Mutations in a minibinder against UPF0310 protein CCAX7_64620

The target is the bacterial UPF0310 protein CCAX7_64620.

Target sequence: MDTRYWIGVVSQSHVERGVAGGFAQLCHGKCAPLRRMNVGDWLVYYSPKTDMTDGEPLQMFTAIGQVVGESAYEYEMSPKFIPFRRDIVYAACKPAAIQPLLPRLSFIHDVKRWGYPFRSGHFEMTKADFDLIAQQMEVHHAE

Starting binder sequence: QPGYGFASLEAVAEVREEAFQPFLRRVKRKVRSGEITEEEAEAKIRESRERNRKFLEALRAMDAR

Predicted complex (target, then binder):
């Protein structure tokens, strides 16, 4: 079983809720992004803004954690919003701005349009890219 | 307090325990309204408890390294 490394695109405020509760919600509560990750995979959050609706630009990697939930599960937040979640154990880290990493990250194919890959909301990255980000975030025990 | 992307084992455990009570209330309401059966409610509760147990074990294991 080869460990995989993932980026999730989530506003800072949503990252804070997931870290507090030990879970991930991705792509507006969809199941598929959660199900395709394996237990032991790493998830790094990129937050373009502080909040989805009225947020300020942030452009930082904001959390890093390891998938521990064996399955995705529904969690009813309201009768009309029943997103899927998956349990994550988050590591101690410091948020890190993306700008110093732009020339080194292999998923950044065009530095002038560096935001382009983040439109997918959830994608796999190389271990080398993960290590660069984790180092910048000062992750001490994630290896 | 630790920076972004970190919460203590105790803090996370407390949040999970507090979230379990509203979950229980919602499940019981759905039984009363007939949306789910008592058997379905029991299964949901059992699954949630087992999920929380496994999560806390994993959290303790990472915290201890």
């Amino acid at each position: 079983m080869d460990t995989r490394y993932w980026i999730g695109v989530v506003s800072q405020s949503h990252v804070e809720r997931g870290v507090a509760g030990g879970f991930a919600q991705l792509c507006h509560g969809k199941c598929a992004p959660l199900r395709r990750m394996n237990v032991g995979d790493w998830l790094v959050y990129y937050s373009p803004k502080t909040d989805m609706t009225d947020g300020e630009p942030l452009q930082m990697f904001t959390a890093i954690g390891q998938v521990v939930g064996e399955s995705a599960y529904e969690y009813e937040m309201s009768p009309k919003f029943i997103p899927f979640r998956r349990d994550i154990v988050y590591a101690a880290c410091k948020p890190a701005a993306i700008q110093p990493l732009l020339p080194r990250l292999s998923f950044i194919h065009d530095v002038k349009r560096w935001g382009y890959p983040f439109r997918s909301g959830h994608f796999e990255m190389t271990k080398a890219d993960f290590d660069l980000i984790a180092q910048q975030m000062e992750v001490h025990h994630a290896e | 307090q630790p920076g972004y992307g970190f919460a203590s084992l105790e803090a996370v455990a407390e949040v999970r325990e507090e979230a379990f009570q509203p979950f229980l209330r919602r499940v019981k309401r759905k039984v009363r309204s007939g949306e789910i059966t008592e058997e379905e409610a029991e299964a949901k509760i059992r699954e949630s408890r087992e999920r929380n147990r496994k999560f806390l074990e994993a959290l303790r294991a990472m915290d201890a390294r």

All structures and binding effects described here are computed predictions, not experimental measurements.

The first trial makes G3F and K30A in the starting binder, our initial reference, and the predicted hold on the target is about unchanged. Binder loop position 3 only grazes the target as either glycine or phenylalanine. Alanine gives up the salt bridge from binder Lys30 to target Glu76, which suggests that this charge pair is dispensable. Neither mutation is kept.

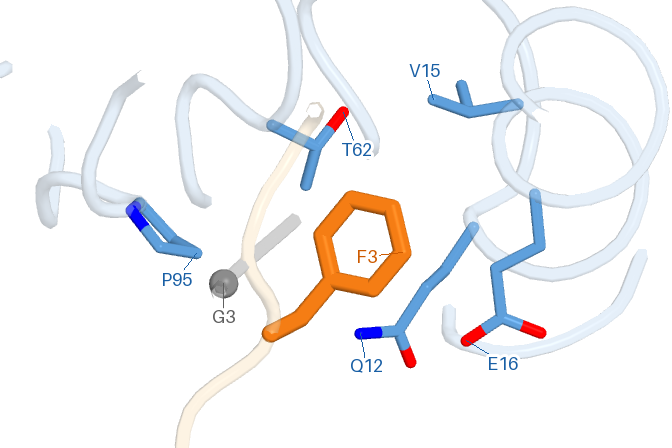
G3F near target Gln12, Thr62 and Pro95, with the old binder laid onto the new pose, the old side chain gray, the new one orange and target residues blue. In every panel, a dashed line is a polar contact in that particular model; the text counts only contacts that most of the models share.

With Y4L, the modelled association seems to hold. Leucine rests against target Pro95 as the binder's tyrosine does, so this loop contact apparently needs no aromatic ring. The reference keeps Tyr4.

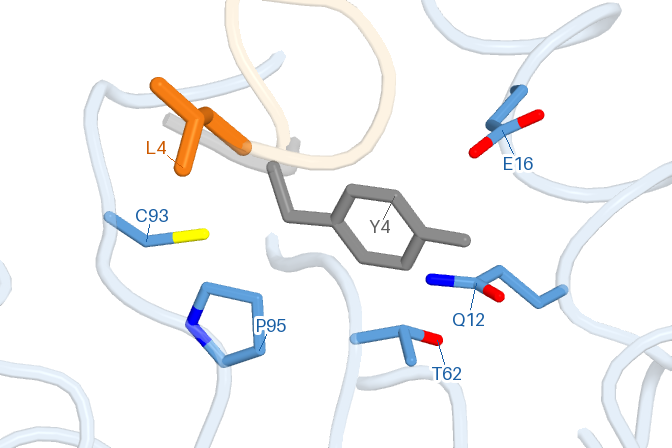
Y4L beside target Gln12, Cys93 and Pro95.

The variant combining G5L, V12Y and F55S is predicted to lower affinity sharply. In the binder's second helix, Phe55 covers target Gly22, Val68, Asp87 and Val89. Serine hydrogen-bonds to Asp87 but covers less of this patch, while binder Tyr12 settles against Val68 and Val89 and the pose shifts. Lost nonpolar packing may contribute, though the three mutations cannot be judged separately.

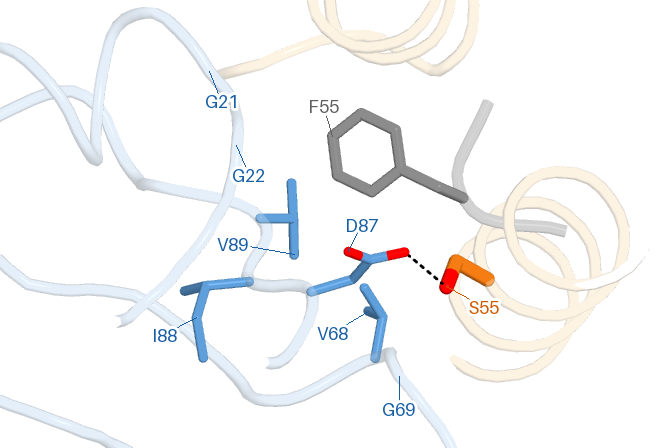
F55S among target Gly22, Val68, Asp87 and Val89.

In the A19Y and R51F variant, the predicted hold is far weaker. In the reference, binder Ala19 just reaches target Tyr75, and binder Arg51 lies against target Tyr73. The two new rings may be hard to accommodate, but the variant cannot be placed reliably, so no contacts can confirm this.

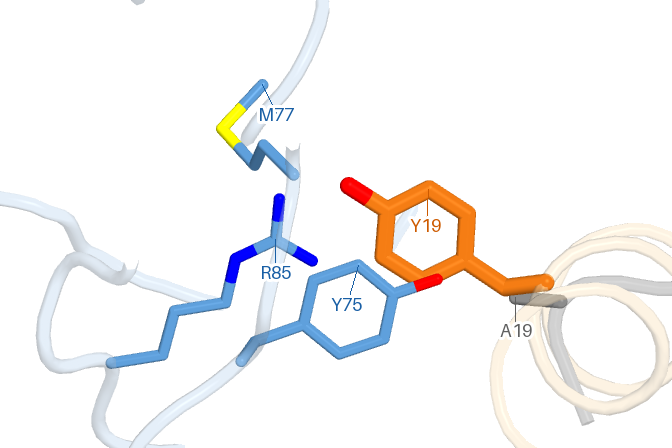
A19Y laid onto the earlier pose, near target Tyr75, Met77 and Arg85.

With A19E and F55L, the computed association improves, and this variant becomes the reference. Glu19, in the binder's first helix, packs against target Tyr75, makes a backbone hydrogen bond with it and pairs its negative charge with target Arg85. Nearby, binder Arg16 gains a hydrogen bond to target Tyr73, and binder Arg26 a salt bridge to target Glu76. Binder Leu55 retains only the packing on target Gly22. The contacts point toward the glutamate as the source of the gain, but neither mutation is tested alone.

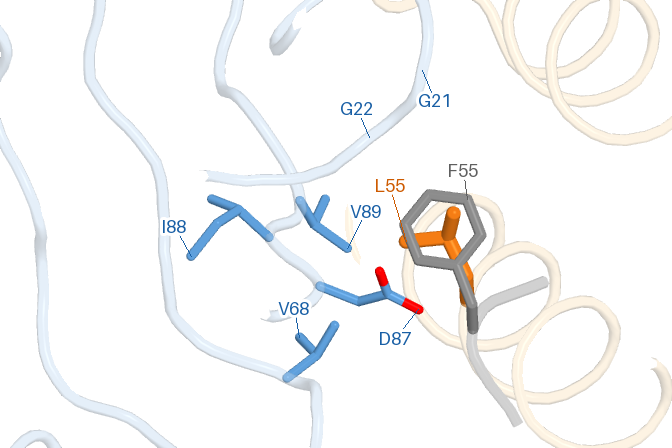
F55L beside target Gly22, Val68, Asp87 and Val89.

The pair V15A and R51A is predicted to be strongly affinity-lowering. Binder Val15 fits against target Ala20 and Gly21, and binder Arg51 against target Tyr73, and the short alanines preserve neither fit. Hydrogen bonds from binder Arg16, Glu19 and Arg26 also vanish, suggesting that this packing helps keep the polar groups aligned.

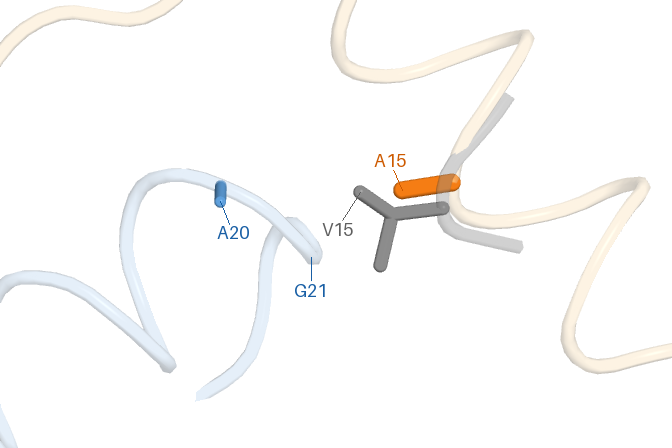
V15A opposite target Ala20 and Gly21.

In the A7Y, V15Y and R51Y variant, the hold is expected to be much weaker. Bulky rings replace binder side chains that rest, respectively, on target Val19, on Ala20 and Gly21, and on Tyr73. Crowding is a plausible cause, although no dependable structure of the complex emerges.

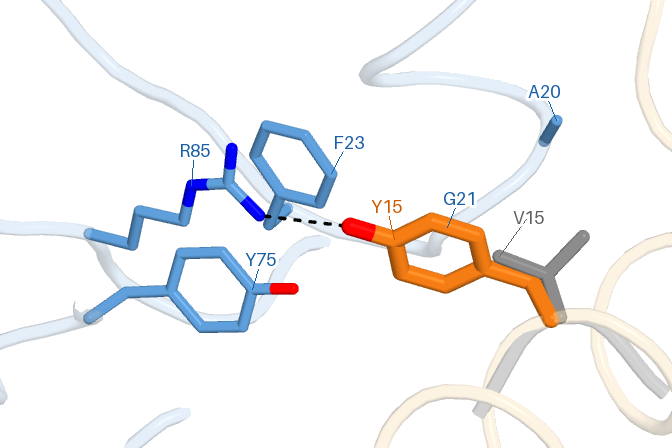
V15Y near target Ala20, Gly21 and Phe23.

With Y4H and L59V, the predicted association stays about level, and the reference stands. Binder position 4 trades packing on target Ala92 and Cys93 for Lys94. Valine at binder position 59 still meets target Val89, so a smaller hydrophobic group seems sufficient there.

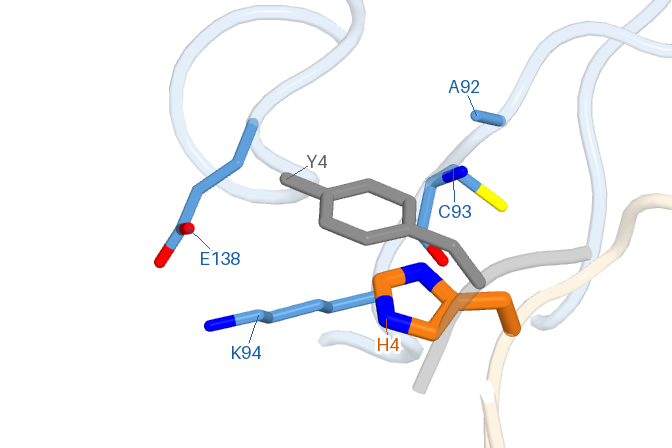
Y4H beside target Ala92, Cys93 and Lys94.

The combination of G3L, R16S and A58W is computed to reduce affinity greatly, and its placement is uncertain. Binder Arg16 normally forms a salt bridge with target Asp87 and hydrogen bonds with Tyr73 and the Gly21 backbone, a network that serine is probably too short to span. Tryptophan may also crowd the spot where binder Ala58 meets target Val68. Binder Gly3 has no lasting contact to lose.

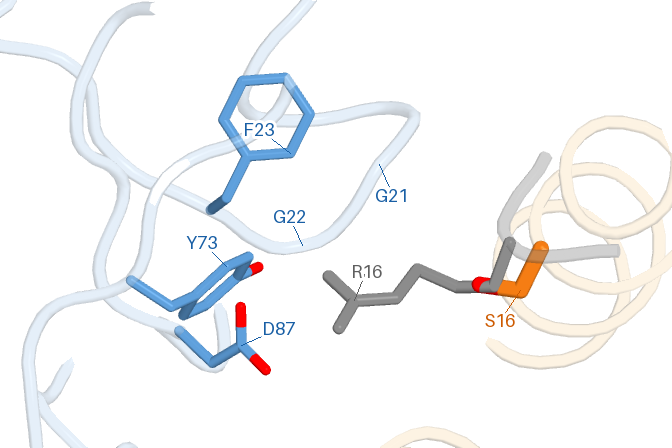
R16S laid onto the earlier pose, near target Gly21, Tyr73 and Asp87.

In the M62F variant, the predicted hold is stronger, and the mutation joins the reference. Near the end of the binder's second helix, methionine touches target Val89 and Ala91. Phenylalanine keeps both and adds target Trp42 and His141, while binder Arg65 gains a hydrogen bond to target Gln66. Here a single mutation earns the credit, probably because its broad ring covers this largely nonpolar strand surface more fully.

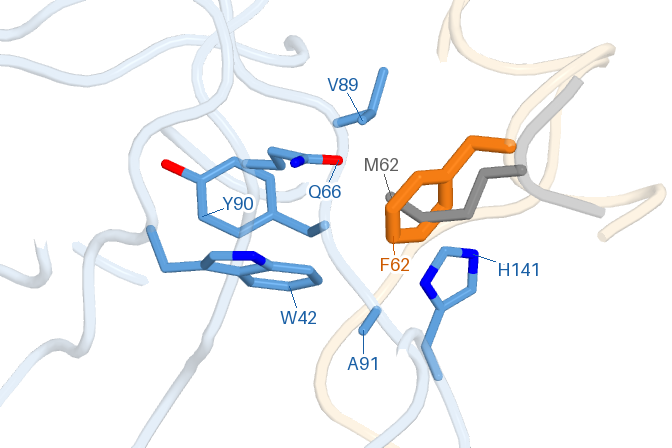
M62F among target Trp42, Val89, Ala91 and His141.

With E19D and K54E, the modelled association deteriorates badly. Binder Asp19 keeps the contacts with target Tyr75 and Arg85 but lacks a salt bridge to Arg17 that the longer glutamate makes in this reference. Binder Arg16 also loses its bond to target Tyr73. Meanwhile, K54E removes a salt bridge to target Glu70 and puts a like charge nearby. Shorter reach, repulsion or both could be responsible.

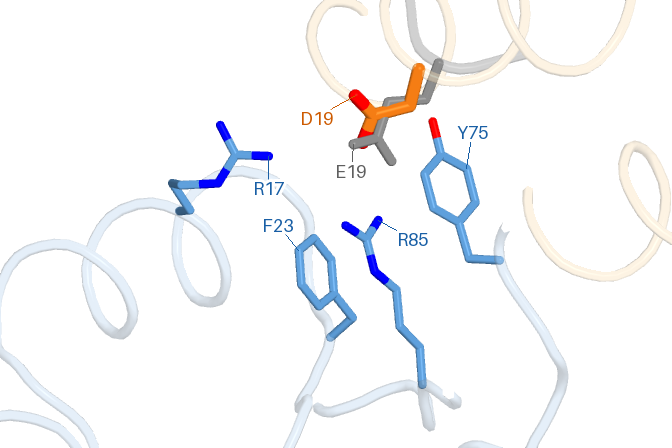
E19D beside target Arg17, Tyr75 and Arg85.

The E19P and A41G variant is predicted to lose much of its affinity, and no reliable binding arrangement is found. Proline removes the binder charge that pairs with target Arg17 and Arg85, and it tends to disrupt helices. Binder Ala41 makes no consistent target contact, but glycine there could loosen the second helix.

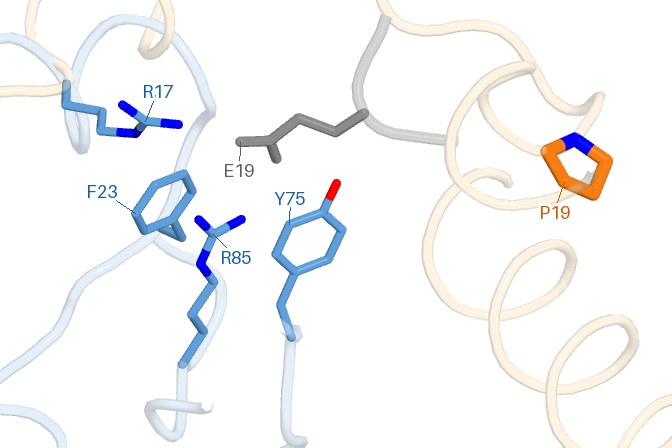
E19P laid onto the earlier pose, near target Arg17, Tyr75 and Arg85.

In the R16L, L55F and F62L variant, the computed hold is far weaker, again without a trustworthy pose. Leucine cannot reproduce the polar bonds of binder Arg16, and it offers target Trp42 less surface than binder Phe62 does. Phenylalanine at binder position 55 fits in the starting design, making it a less obvious suspect.

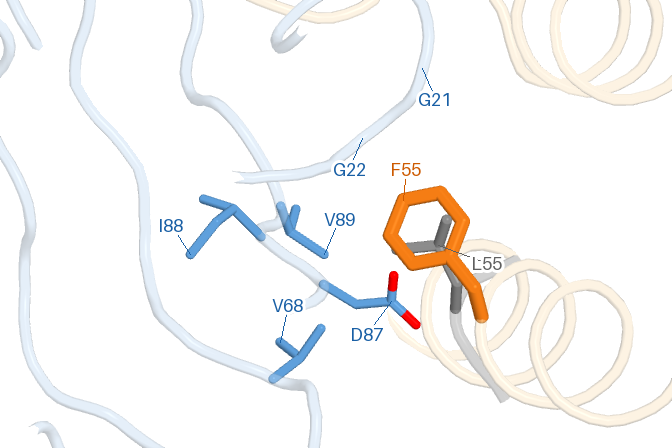
L55F near target Gly22, Val68, Asp87 and Val89.

With F6S, P22V and R60K, the predicted association improves, and all three pass into the reference. Binder Ser6 keeps the contact with target Ala91 but drops Ala92. Before and after, binder position 22 merely brushes target Tyr75, and position 60 has no steady partner. Elsewhere, binder Tyr4 gains a hydrogen bond to target Gln12, and binder Arg26 gains one to the target Met77 backbone while losing its Glu76 salt bridge. The mutated residues' own contacts do not explain the gain, which may be indirect.

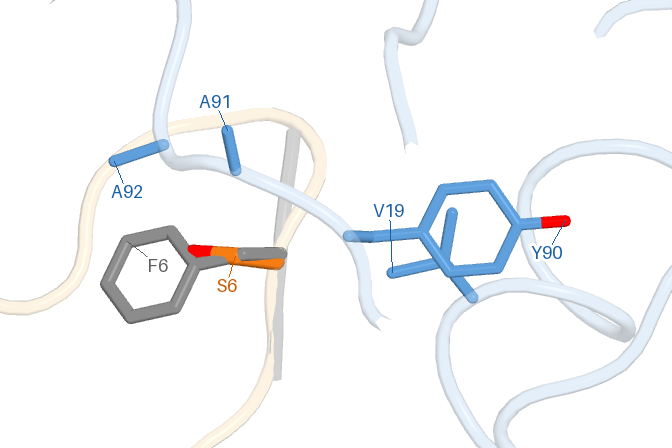
F6S beside target Val19, Ala91 and Ala92.

The variant carrying A11S, E19Y and R51M is predicted to be affinity-lowering. The pose shifts: binder position 19 leaves target Tyr75 and Arg85 for Val19 and Ala20, and position 51 leaves target Tyr73 for Gly21. Binder Ser11 finds a hydrogen bond to the target Ala92 backbone, apparently too little to make up for the displaced contacts.

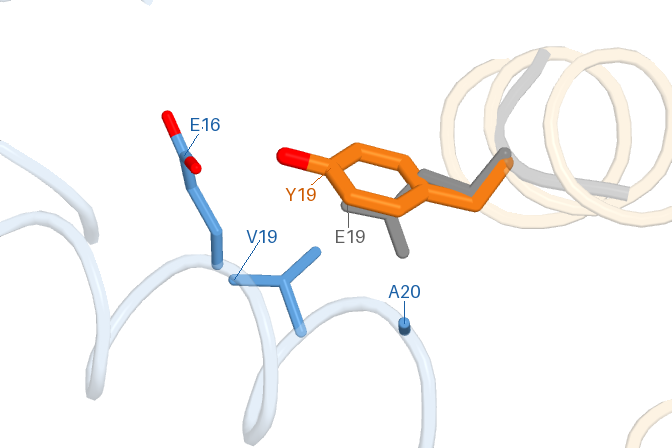
E19Y near target Glu16, Val19 and Ala20, with the old binder laid onto the new pose.

In the R16V and K54E variant, the expected hold is much weaker, and the binder has no well-defined placement. Both mutations remove positive charges that pair with target acids, Asp87 and Glu70 respectively. This fits the earlier losses involving these positions, though neither is ever changed alone.

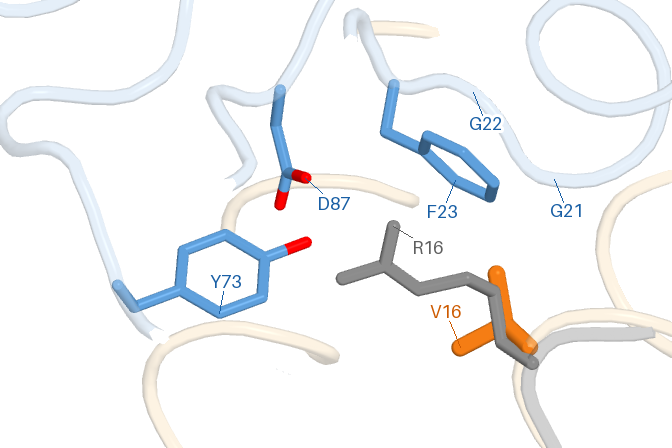
R16V laid onto the earlier pose, near target Gly21, Tyr73 and Asp87.

With E14R and E19F, the modelled association seems to hold, and the reference is retained. Binder position 14 has no stable target contact with either charge. Binder Phe19 loses the salt bridge to target Arg85 but keeps both Tyr75 interactions and adds packing on Gly21 and Phe23. That packing may compensate for the lost charge pair, so a ring at position 19 need not be harmful in itself.

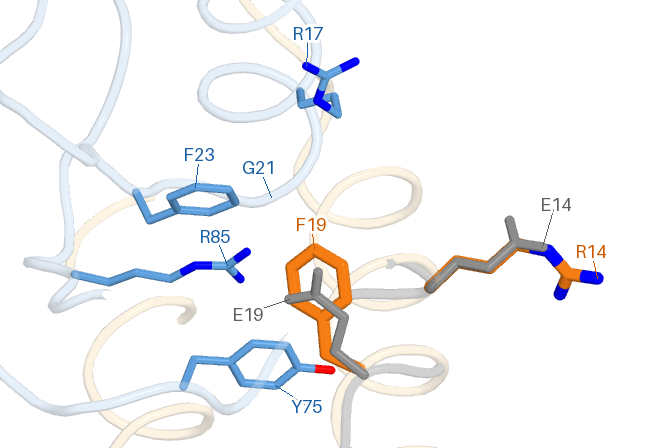
E19F and E14R, with target Arg17, Gly21, Phe23, Tyr75 and Arg85.

The best design overall carries F6S, A19E, P22V, F55L, R60K and M62F. It is predicted to bind far better than the start, with a confidently modelled interface.

Final sequence: QPGYGSASLEAVAEVREEEFQVFLRRVKRKVRSGEITEEEAEAKIRESRERNRKLLEALKAFDAR

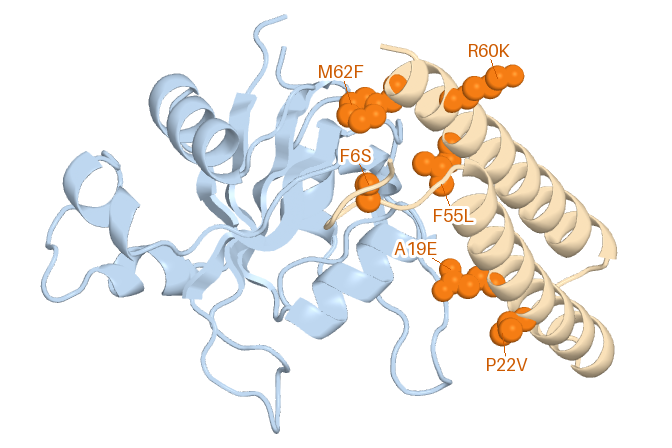
The whole final complex, with the target pale blue, the binder pale orange and side chains that differ from the start as orange spheres.

For this target, the predictions favor a binder whose first helix places a compact Val15 against target Ala20 and Gly21, and Arg16 within reach of target Gly21, Tyr73 and Asp87. Binder position 19 does well when it engages target Tyr75, as a glutamate that also pairs with Arg85 or, in one combination, as phenylalanine. On the second helix, they favor Arg51 against target Tyr73, Lys54 opposite target Glu70, and nonpolar side chains at 55, 58 and 59. The clearest single preference is for binder Phe62 over target Trp42 and Val89, whereas binder positions 3, 4, 6 and 30 appear tolerant. Judging from combined mutations, the changes to avoid are replacing Arg16 or Arg51, reversing the charge at 54, shrinking or greatly enlarging Val15, and introducing proline at 19, serine at 55 or tryptophan at 58.